The target is a restriction system protein from Alphaproteobacteria that contains an Mrr-like N-terminal domain, and the sequence used was: MALRDDLVPIVRDGLKALGGSATIKELAKHIYIHHEKALKASGDDYYIWQYEMRWAAQQLVDRGELTKKPRGTWRLL

The starting binder was a nanobody (VHH) of 115 residues: QVQLQESGGGLVQPGGSLRLSCAASGSISSIYSMGWYRQPPGKQREWVATITKSGVIFYADSVKGRFAISRDNAKNTVYLQMNDLKPEDTAVYYCNAYLRRRDSWGQGTQVTVSS

The two are predicted to dock like this:
Amino acid sequence: MALRDDLVPIVRDGLKALGGSATIKELAKHIYIHHEKALKASGDDYYIWQYEMRWAAQQLVDRGELTKKPRGTWRLL
Amino acid sequence: QVQLQESGGGLVQPGGSLRLSCAASGSISSIYSMGWYRQPPGKQREWVATITKSGVIFYADSVKGRFAISRDNAKNTVYLQMNDLKPEDTAVYYCNAYLRRRDSWGQGTQVTVSS
């Protein structure tokens, strides 16, 4: 199952498309609008895809590529 | 280690098309995604398009509807089909591989759109 792995570049590139930072809600909306088909194709992981998105964001934080500050906003470094 | 080799750049008139290729070799199983960036003259490198390991695709707004990214898994090659090219598309185009810890970059290929 690769949804969470795909979401790592999806979160990064989604934030780039939104100008480098976005609220969590705005990023989730962007990802859903542009990737709904891929999310639904992940099967049962579709129902938890926003948890998988948050896990992906933490991978980017661990790489030093993202900050979650201030709370509620993710920003590329 | 992942090595990337770009090809397909050149000089084209406005409204024309080019197809860029990027062949990946080495530790390709570690790649999350591949993509294209570009660096216009006198500007910073900017993102263009991404294709993930499972085939999910993203585009920058400036190229949507004109550029198409694709992949041939048998050849480990990613393509960028660039249609309806405009002078502002002039840049060095770089292939990128996004790995777990770092990025890998190609050498770049020049695309010039000039009337």

The site was largely helical. In its middle lay a nonpolar patch of target Val8, Pro9 and Ile10, flanked by the acidic Asp5, Asp6 and Asp13 and the basic Arg12 and Lys16. The binder's CDR1 rested around target Pro9, CDR2 reached target Asp6, Ile10, Asp13 and His35, and CDR3 extended to target Leu60, Arg63 and Glu65. The binder's framework residues Tyr37 and Trp47 met target Lys16.

Numbering is sequential along each chain and follows no antibody scheme. All structures and outcomes here were computed, not measured. Each mutant was compared with its parent, the best design up to that point.

## S54H+R101E

All told, the S54H+R101E mutant was predicted to bind more weakly. In the parent, binder Ser54 hydrogen-bonded to target Asp6, while binder Arg101 only grazed target Arg63. The mutant could not be placed reliably, so its contacts were unknown. A histidine ring may not fit where the small hydroxyl did, but the charge reversal could also have contributed.

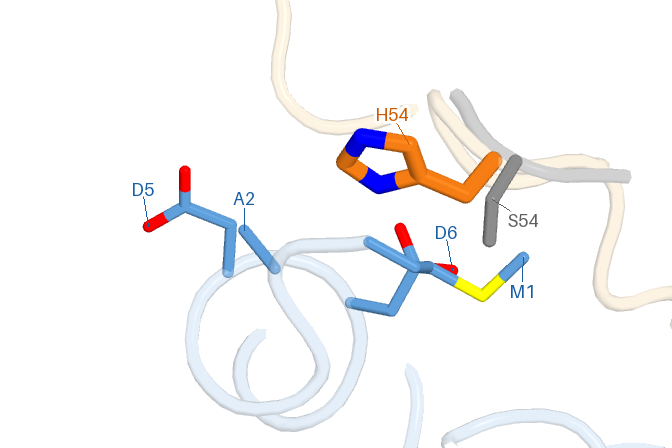
S54H beside target Met1, Ala2, Asp5 and Asp6, with the old side chain in gray, the new one in orange and target residues in blue. Only one of the repeated predictions is pictured each time, with dashes for its possible hydrogen bonds; the description keeps to bonds found in a majority of the models.

## V56I

With V56I in place, predicted binding fell. Binder Val56 in CDR2 had nestled against target Ile10 and His35. Isoleucine keeps the branched, nonpolar character and adds just one carbon, yet no dependable binding orientation emerged. The contacts did not explain the loss.

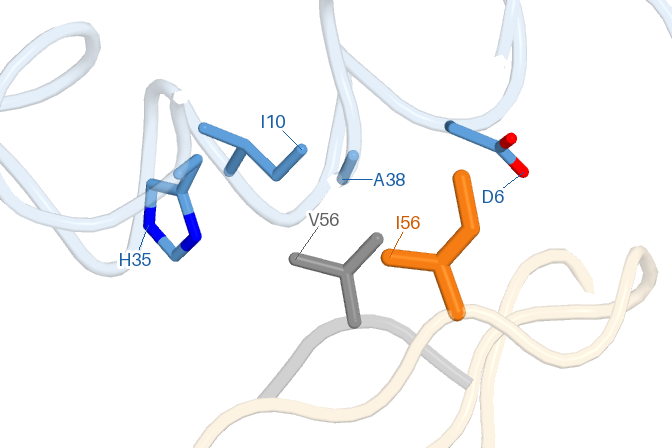
V56I among target Asp6, Ile10, His35 and Ala38.

## S33D+K53L+N96R+L99F

At first look, S33D+K53L+N96R+L99F seemed to hurt modelled binding. Binder Ser33 had rested on target Pro9, and the backbone of binder Leu99 had hydrogen-bonded to target Arg63. The binder's Lys53 and Asn96 had made little or no contact. A carboxylate against a nonpolar proline ring is a plausible liability, but with an uncertain complex and four substitutions, that remained a guess.

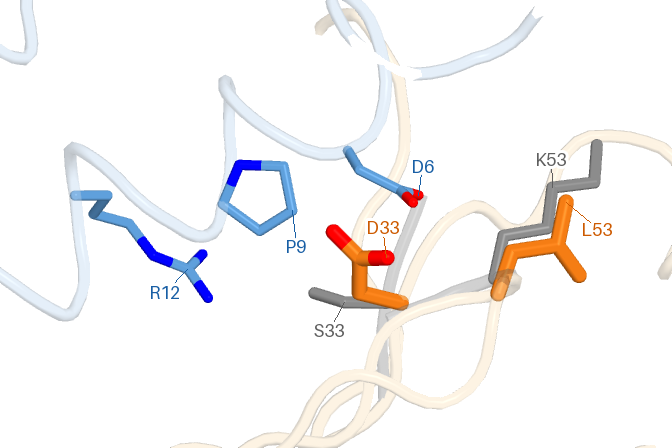
S33D and K53L laid onto the parent's pose, with target Asp6, Pro9 and Arg12.

## V56I+I57P+F58G+R102G

With the parent as the baseline, V56I+I57P+F58G+R102G raised predicted affinity. Binder Ile56 packed against target Asp6, Ile10 and Ala38, where valine had met Ile10 and His35. Binder Phe58 had covered target Ile10, Asp13 and His35, whereas glycine only brushed His35. Binder positions 57 and 102 stayed peripheral. Elsewhere, binder Tyr32 left target Asp5, binder Thr52 left target Pro9, and the salt bridge of binder Asp103 moved from target Arg63 to Arg12.

Since V56I alone had been unfavorable, context evidently mattered. Perhaps removing the phenyl ring, with proline constraining the intervening backbone, gave isoleucine room to settle. No single substitution could be credited, and all four passed into the new parent.

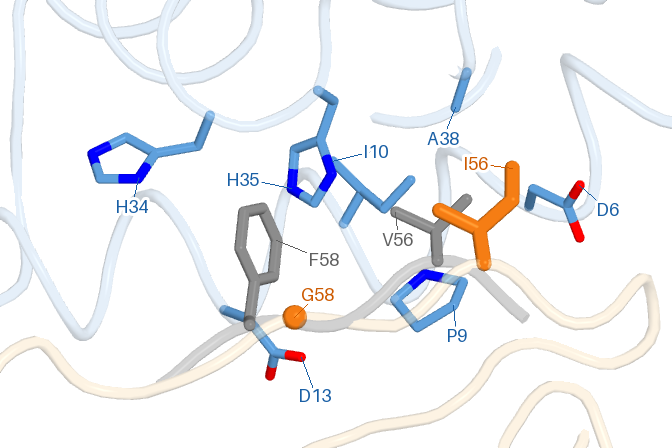
V56I and F58G with target residues including Asp6, Ile10, Asp13, His35 and Ala38.

## Y32I+S54Y+P57F+G102S

Overall, the Y32I+S54Y+P57F+G102S mutant was predicted to bind far more weakly. Binder Tyr32 had leaned on target Val8, and binder Ser54 had bonded to target Asp6, while the other two positions sat at the margin. No trustworthy complex was obtained. Losing an aromatic ring from CDR1 while crowding CDR2 with large ones may have spoiled the fit.

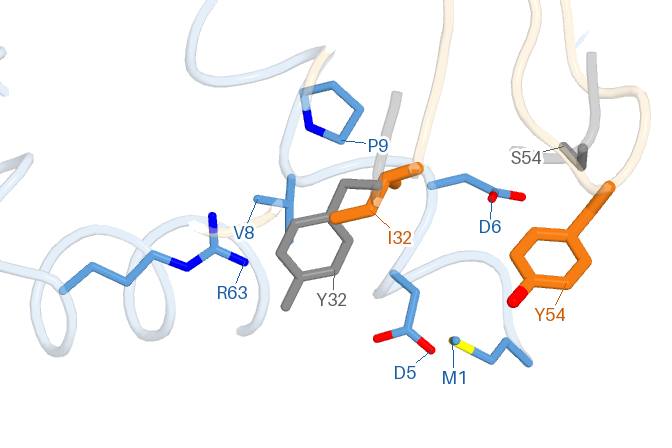
Y32I and S54Y near target Met1, Asp5, Asp6, Val8, Pro9 and Arg63.

## P57T+Y98W+R100Q+G102E

With P57T+Y98W+R100Q+G102E in place, computed binding fell sharply. Binder Tyr98 had packed among target Pro9, Arg12, Arg63 and Glu65, hydrogen-bonding to Arg63 and Glu65. The backbone of binder Arg100 had also bonded to target Arg63. Tryptophan is larger than tyrosine and lacks its hydroxyl, so it may have suited this partly polar niche poorly. The mutant's position was unresolved, however, and its other substitutions could not be excluded.

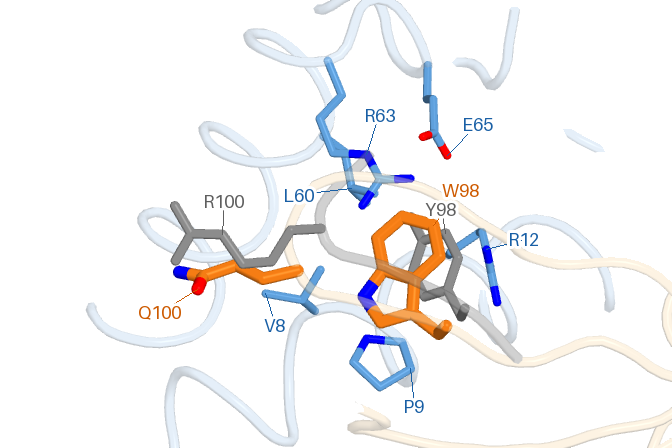
Y98W and R100Q with target Val8, Pro9, Arg12, Leu60, Arg63 and Glu65.

## K53S+G58A+Y98Q+D103E

A quick reading of K53S+G58A+Y98Q+D103E suggested a large loss of predicted binding. Glutamine can form hydrogen bonds, but it lacks the flat face with which binder Tyr98 had packed. Glutamate kept the charge that had paired binder Asp103 with target Arg12, and binder positions 53 and 58 had scarcely met the target. The missing ring was thus the likeliest cause, though there was no reliable structure to confirm it.

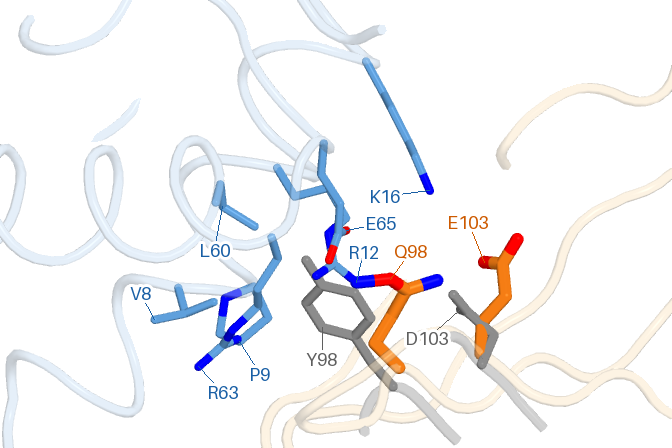
Y98Q and D103E with target residues including Pro9, Arg12, Lys16, Arg63 and Glu65.

## I31D

Relative to the parent, I31D raised predicted affinity. Binder Ile31 in CDR1 had made no persistent contact, and aspartate only skimmed target Met1. The clearer change lay in CDR3, where binder Arg100 gained a salt bridge to target Asp5. The benefit was therefore probably indirect, perhaps through a change in how the neighboring loops sat together. I31D was carried forward.

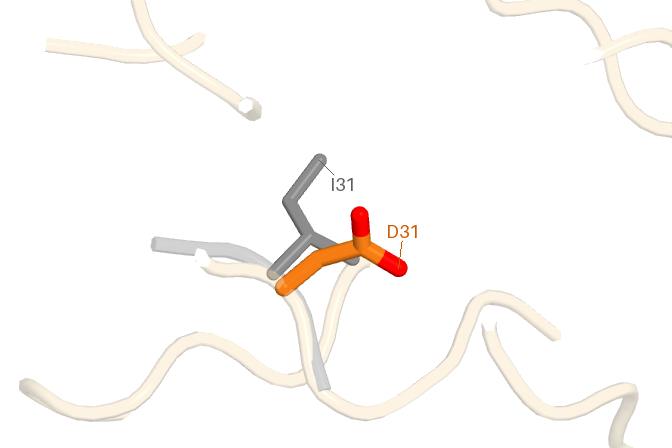
I31D, with no target residue close enough to be drawn.

## Y98Q+D103Y

Taken together, Y98Q+D103Y gave a mutant expected to bind much more weakly. It removed the ring of binder Tyr98, which had lain against target Val8, Pro9, Arg12, Arg63 and Glu65, along with the charge that binder Asp103 had offered target Arg12. No convincing complex formed in the model, and either loss could have been responsible.

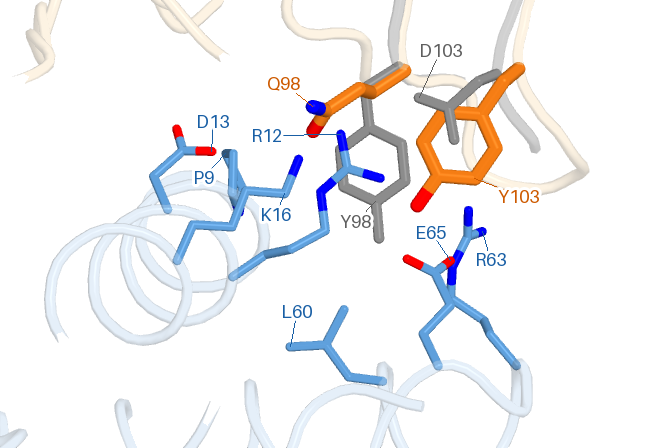
Y98Q and D103Y laid onto the parent's pose, with target residues including Pro9, Arg12, Arg63 and Glu65.

## I28V

Once I28V was in place, predicted binding dropped steeply. Neither side chain at binder position 28 made steady contact with the target, yet the interface rearranged. Binder Thr52 lost its hydrogen bond to target Asp6 and its packing against Ile10, and binder Ile56 also left Asp6. In the binder's framework, Tyr37 gained contacts with target Asp13 and Lys16, and Trp47 reached target Ala17. Binder Ile28 may have supported the loop conformations from within, but its own contacts did not account for so large an effect.

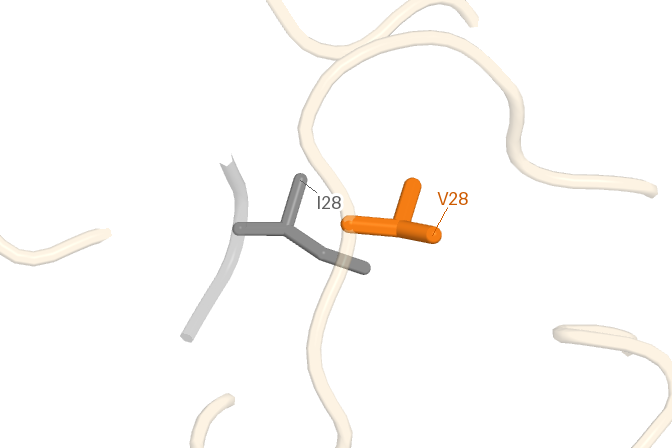
I28V, with no target residue near enough to appear.

## I56V+Y98D

On first inspection, I56V+Y98D seemed to hurt computed binding badly. Valine shortened the binder side chain that had spanned target Asp6, Ile10 and Ala38. Aspartate replaced the ring of binder Tyr98 with a short acid, which would probably pack poorly and repel target Glu65. The mutant had no dependable placement, and the two effects could not be separated.

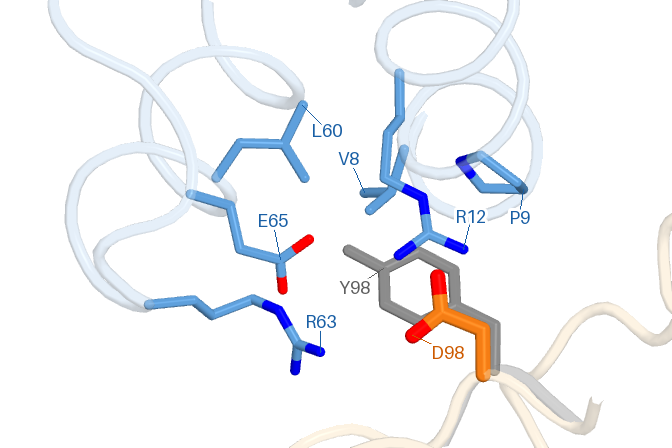
Y98D laid onto the parent's pose, with target Val8, Pro9, Arg12, Leu60, Arg63 and Glu65.

## R101D+D103E

Against the parent, R101D+D103E increased predicted affinity. Binder Glu103 kept the salt bridge to target Arg12 and, unlike aspartate, did not sit close to the negative charge of target Glu65. Binder residue 101 still only grazed target Arg63, but now carried the opposite charge to it. The backbone of binder Gly102 gained a hydrogen bond to that arginine, and binder Tyr32 returned to target Asp5. Better charge matching along CDR3 was a reasonable inference, though neither substitution was tested alone. Both entered the parent.

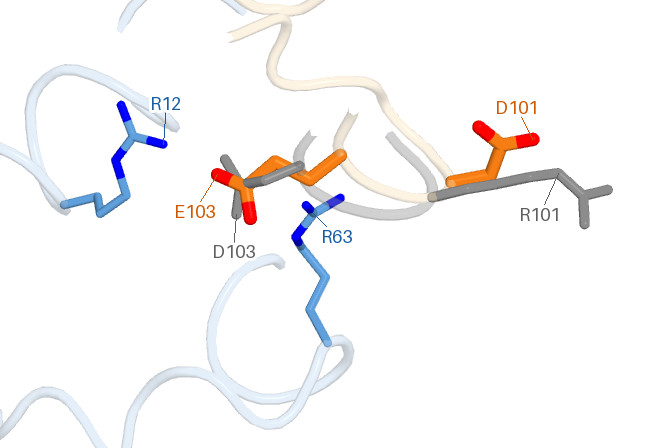
R101D and D103E beside target Arg12 and Arg63.

## Y32K+S54G

All told, the Y32K+S54G mutant bound far more weakly in the prediction. Binder Tyr32 had covered target Asp5, Val8 and Pro9, and binder Ser54 had touched target Met1 and hydrogen-bonded to Asp6. Neither replacement held a lasting contact, and the nanobody shifted. Its Thr52 let go of target Asp6 and Ile10, its Tyr37 switched from target Lys16 to Asp13, and its Trp47 met target His30 and His34. One or both of the original side chains probably helped hold the loops in register.

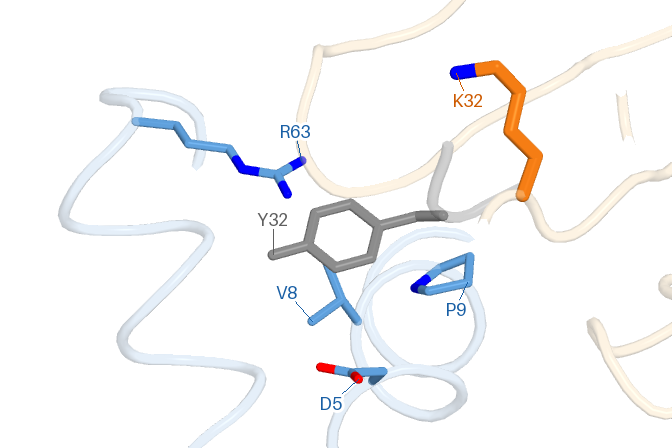
Y32K with target Asp5, Val8, Pro9 and Arg63.

## D31I+K53R+P57T+Y98D

With D31I+K53R+P57T+Y98D installed, modelled binding fell a long way. Binder Lys53 had rested on target Met1, and binder Pro57 had hardly reached target His35. The stronger suspects were the reversal of the favorable I31D and the acid replacing binder Tyr98 beside target Glu65. The complex was too uncertain to show what the new residues did.

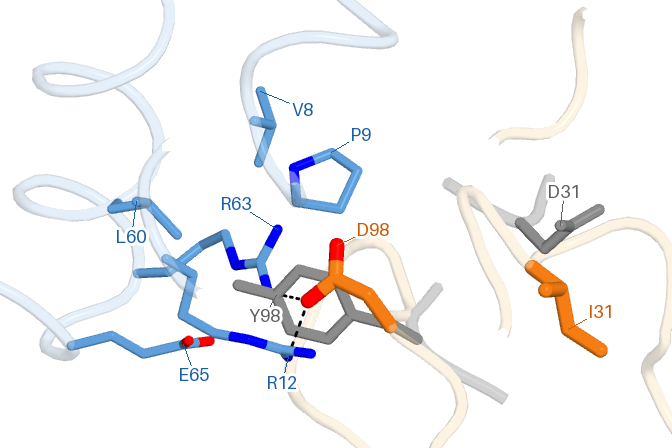
Y98D and D31I with target Val8, Pro9, Arg12, Leu60, Arg63 and Glu65.

## S33K+S54D+I56L+P57R

In brief, S33K+S54D+I56L+P57R appeared to damage predicted binding severely. In the parent's geometry, binder Asp54 would face the like charge of target Asp6, and binder Lys33 would bring a long, charged chain onto target Pro9. Leucine would also change the shape presented to target Ile10 and Ala38. These remained possibilities, since the mutant found no well-defined position.

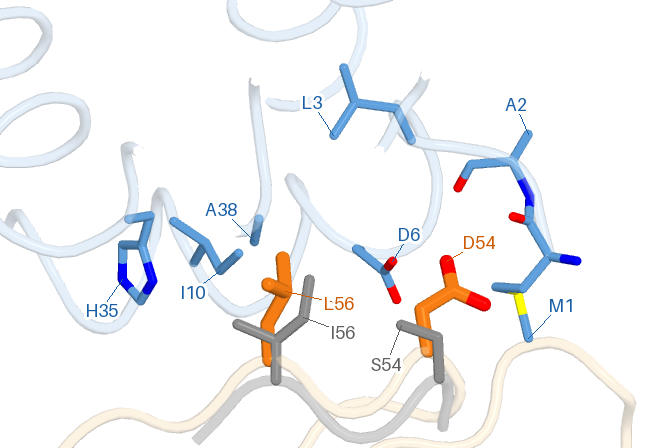
I56L and S54D laid onto the parent's pose, with target residues including Met1, Asp6, Ile10, His35 and Ala38.

## T52L+I56V+L99Q+R100K

Compared with the parent, T52L+I56V+L99Q+R100K greatly lowered predicted affinity. Binder Leu52 still packed against target Asp6 and Ile10 but lacked threonine's hydrogen bond to Asp6, and binder Ser54 lost its own bond to that residue. Binder Val56 lay against target Lys37 and Ala38, away from Asp6 and Ile10. Binder positions 99 and 100 kept their backbone bonds to target Arg63, but lysine did not reproduce arginine's salt bridge to target Asp5. A weakened hold on these neighboring aspartates plausibly explained much of the loss.

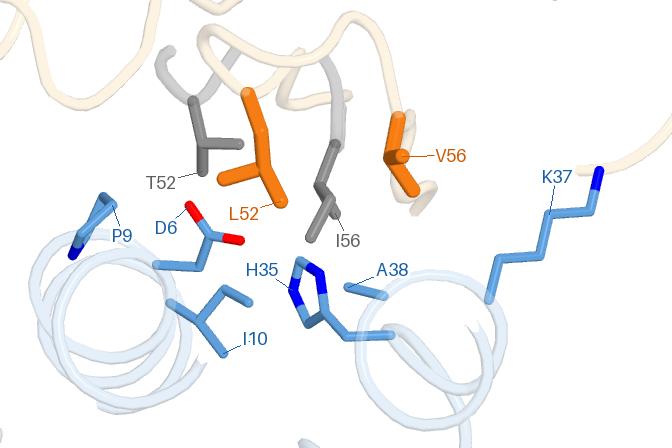
T52L and I56V with target Asp6, Pro9, Ile10, His35, Lys37 and Ala38.

## The resulting design and what the target favors

The best design carried I31D+V56I+I57P+F58G+R101D+R102G+D103E and was predicted to bind far better than the starting nanobody. Its sequence was: QVQLQESGGGLVQPGGSLRLSCAASGSISSDYSMGWYRQPPGKQREWVATITKSGIPGYADSVKGRFAISRDNAKNTVYLQMNDLKPEDTAVYYCNAYLRDGESWGQGTQVTVSS

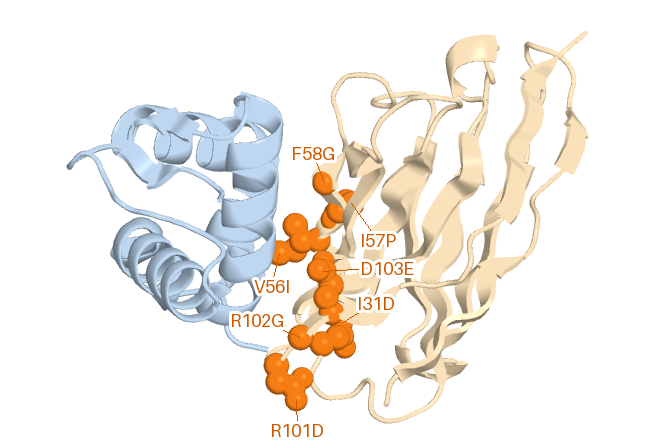
The whole final complex, with the target in pale blue, the binder in pale orange and the side chains that differ from the start as orange spheres.

The predictions favored tyrosine at binder position 98, where it combined packing with hydrogen bonds to target Arg63 and Glu65. Every mutant that replaced it fared far worse, although none changed it alone. Around it, they favored a CDR3 backbone able to bond to target Arg63, arginine at 100 for target Asp5, and acids at 101 and 103, with the glutamate at 103 reaching target Arg12.

Elsewhere on the binder, the preferred arrangement had tyrosine at 32 and a small residue at 33 over target Pro9, and small hydroxyl side chains at 52 and 54 for target Asp6. Isoleucine at 56 suited target Ile10 in a design that also had proline at 57 and glycine at 58. Binder Tyr37, Trp47 and Thr50 held the region of target Asp13 and Lys16, and binder Lys64 bonded to target His34.

The predictions argued against bulky or charged residues at binder positions 33 and 54 and against acids facing target Asp6 or Glu65, though that evidence came from combined substitutions. They also favored keeping Ile28 and choosing Asp31 in the binder, two positions that mattered despite making little or no contact with the target.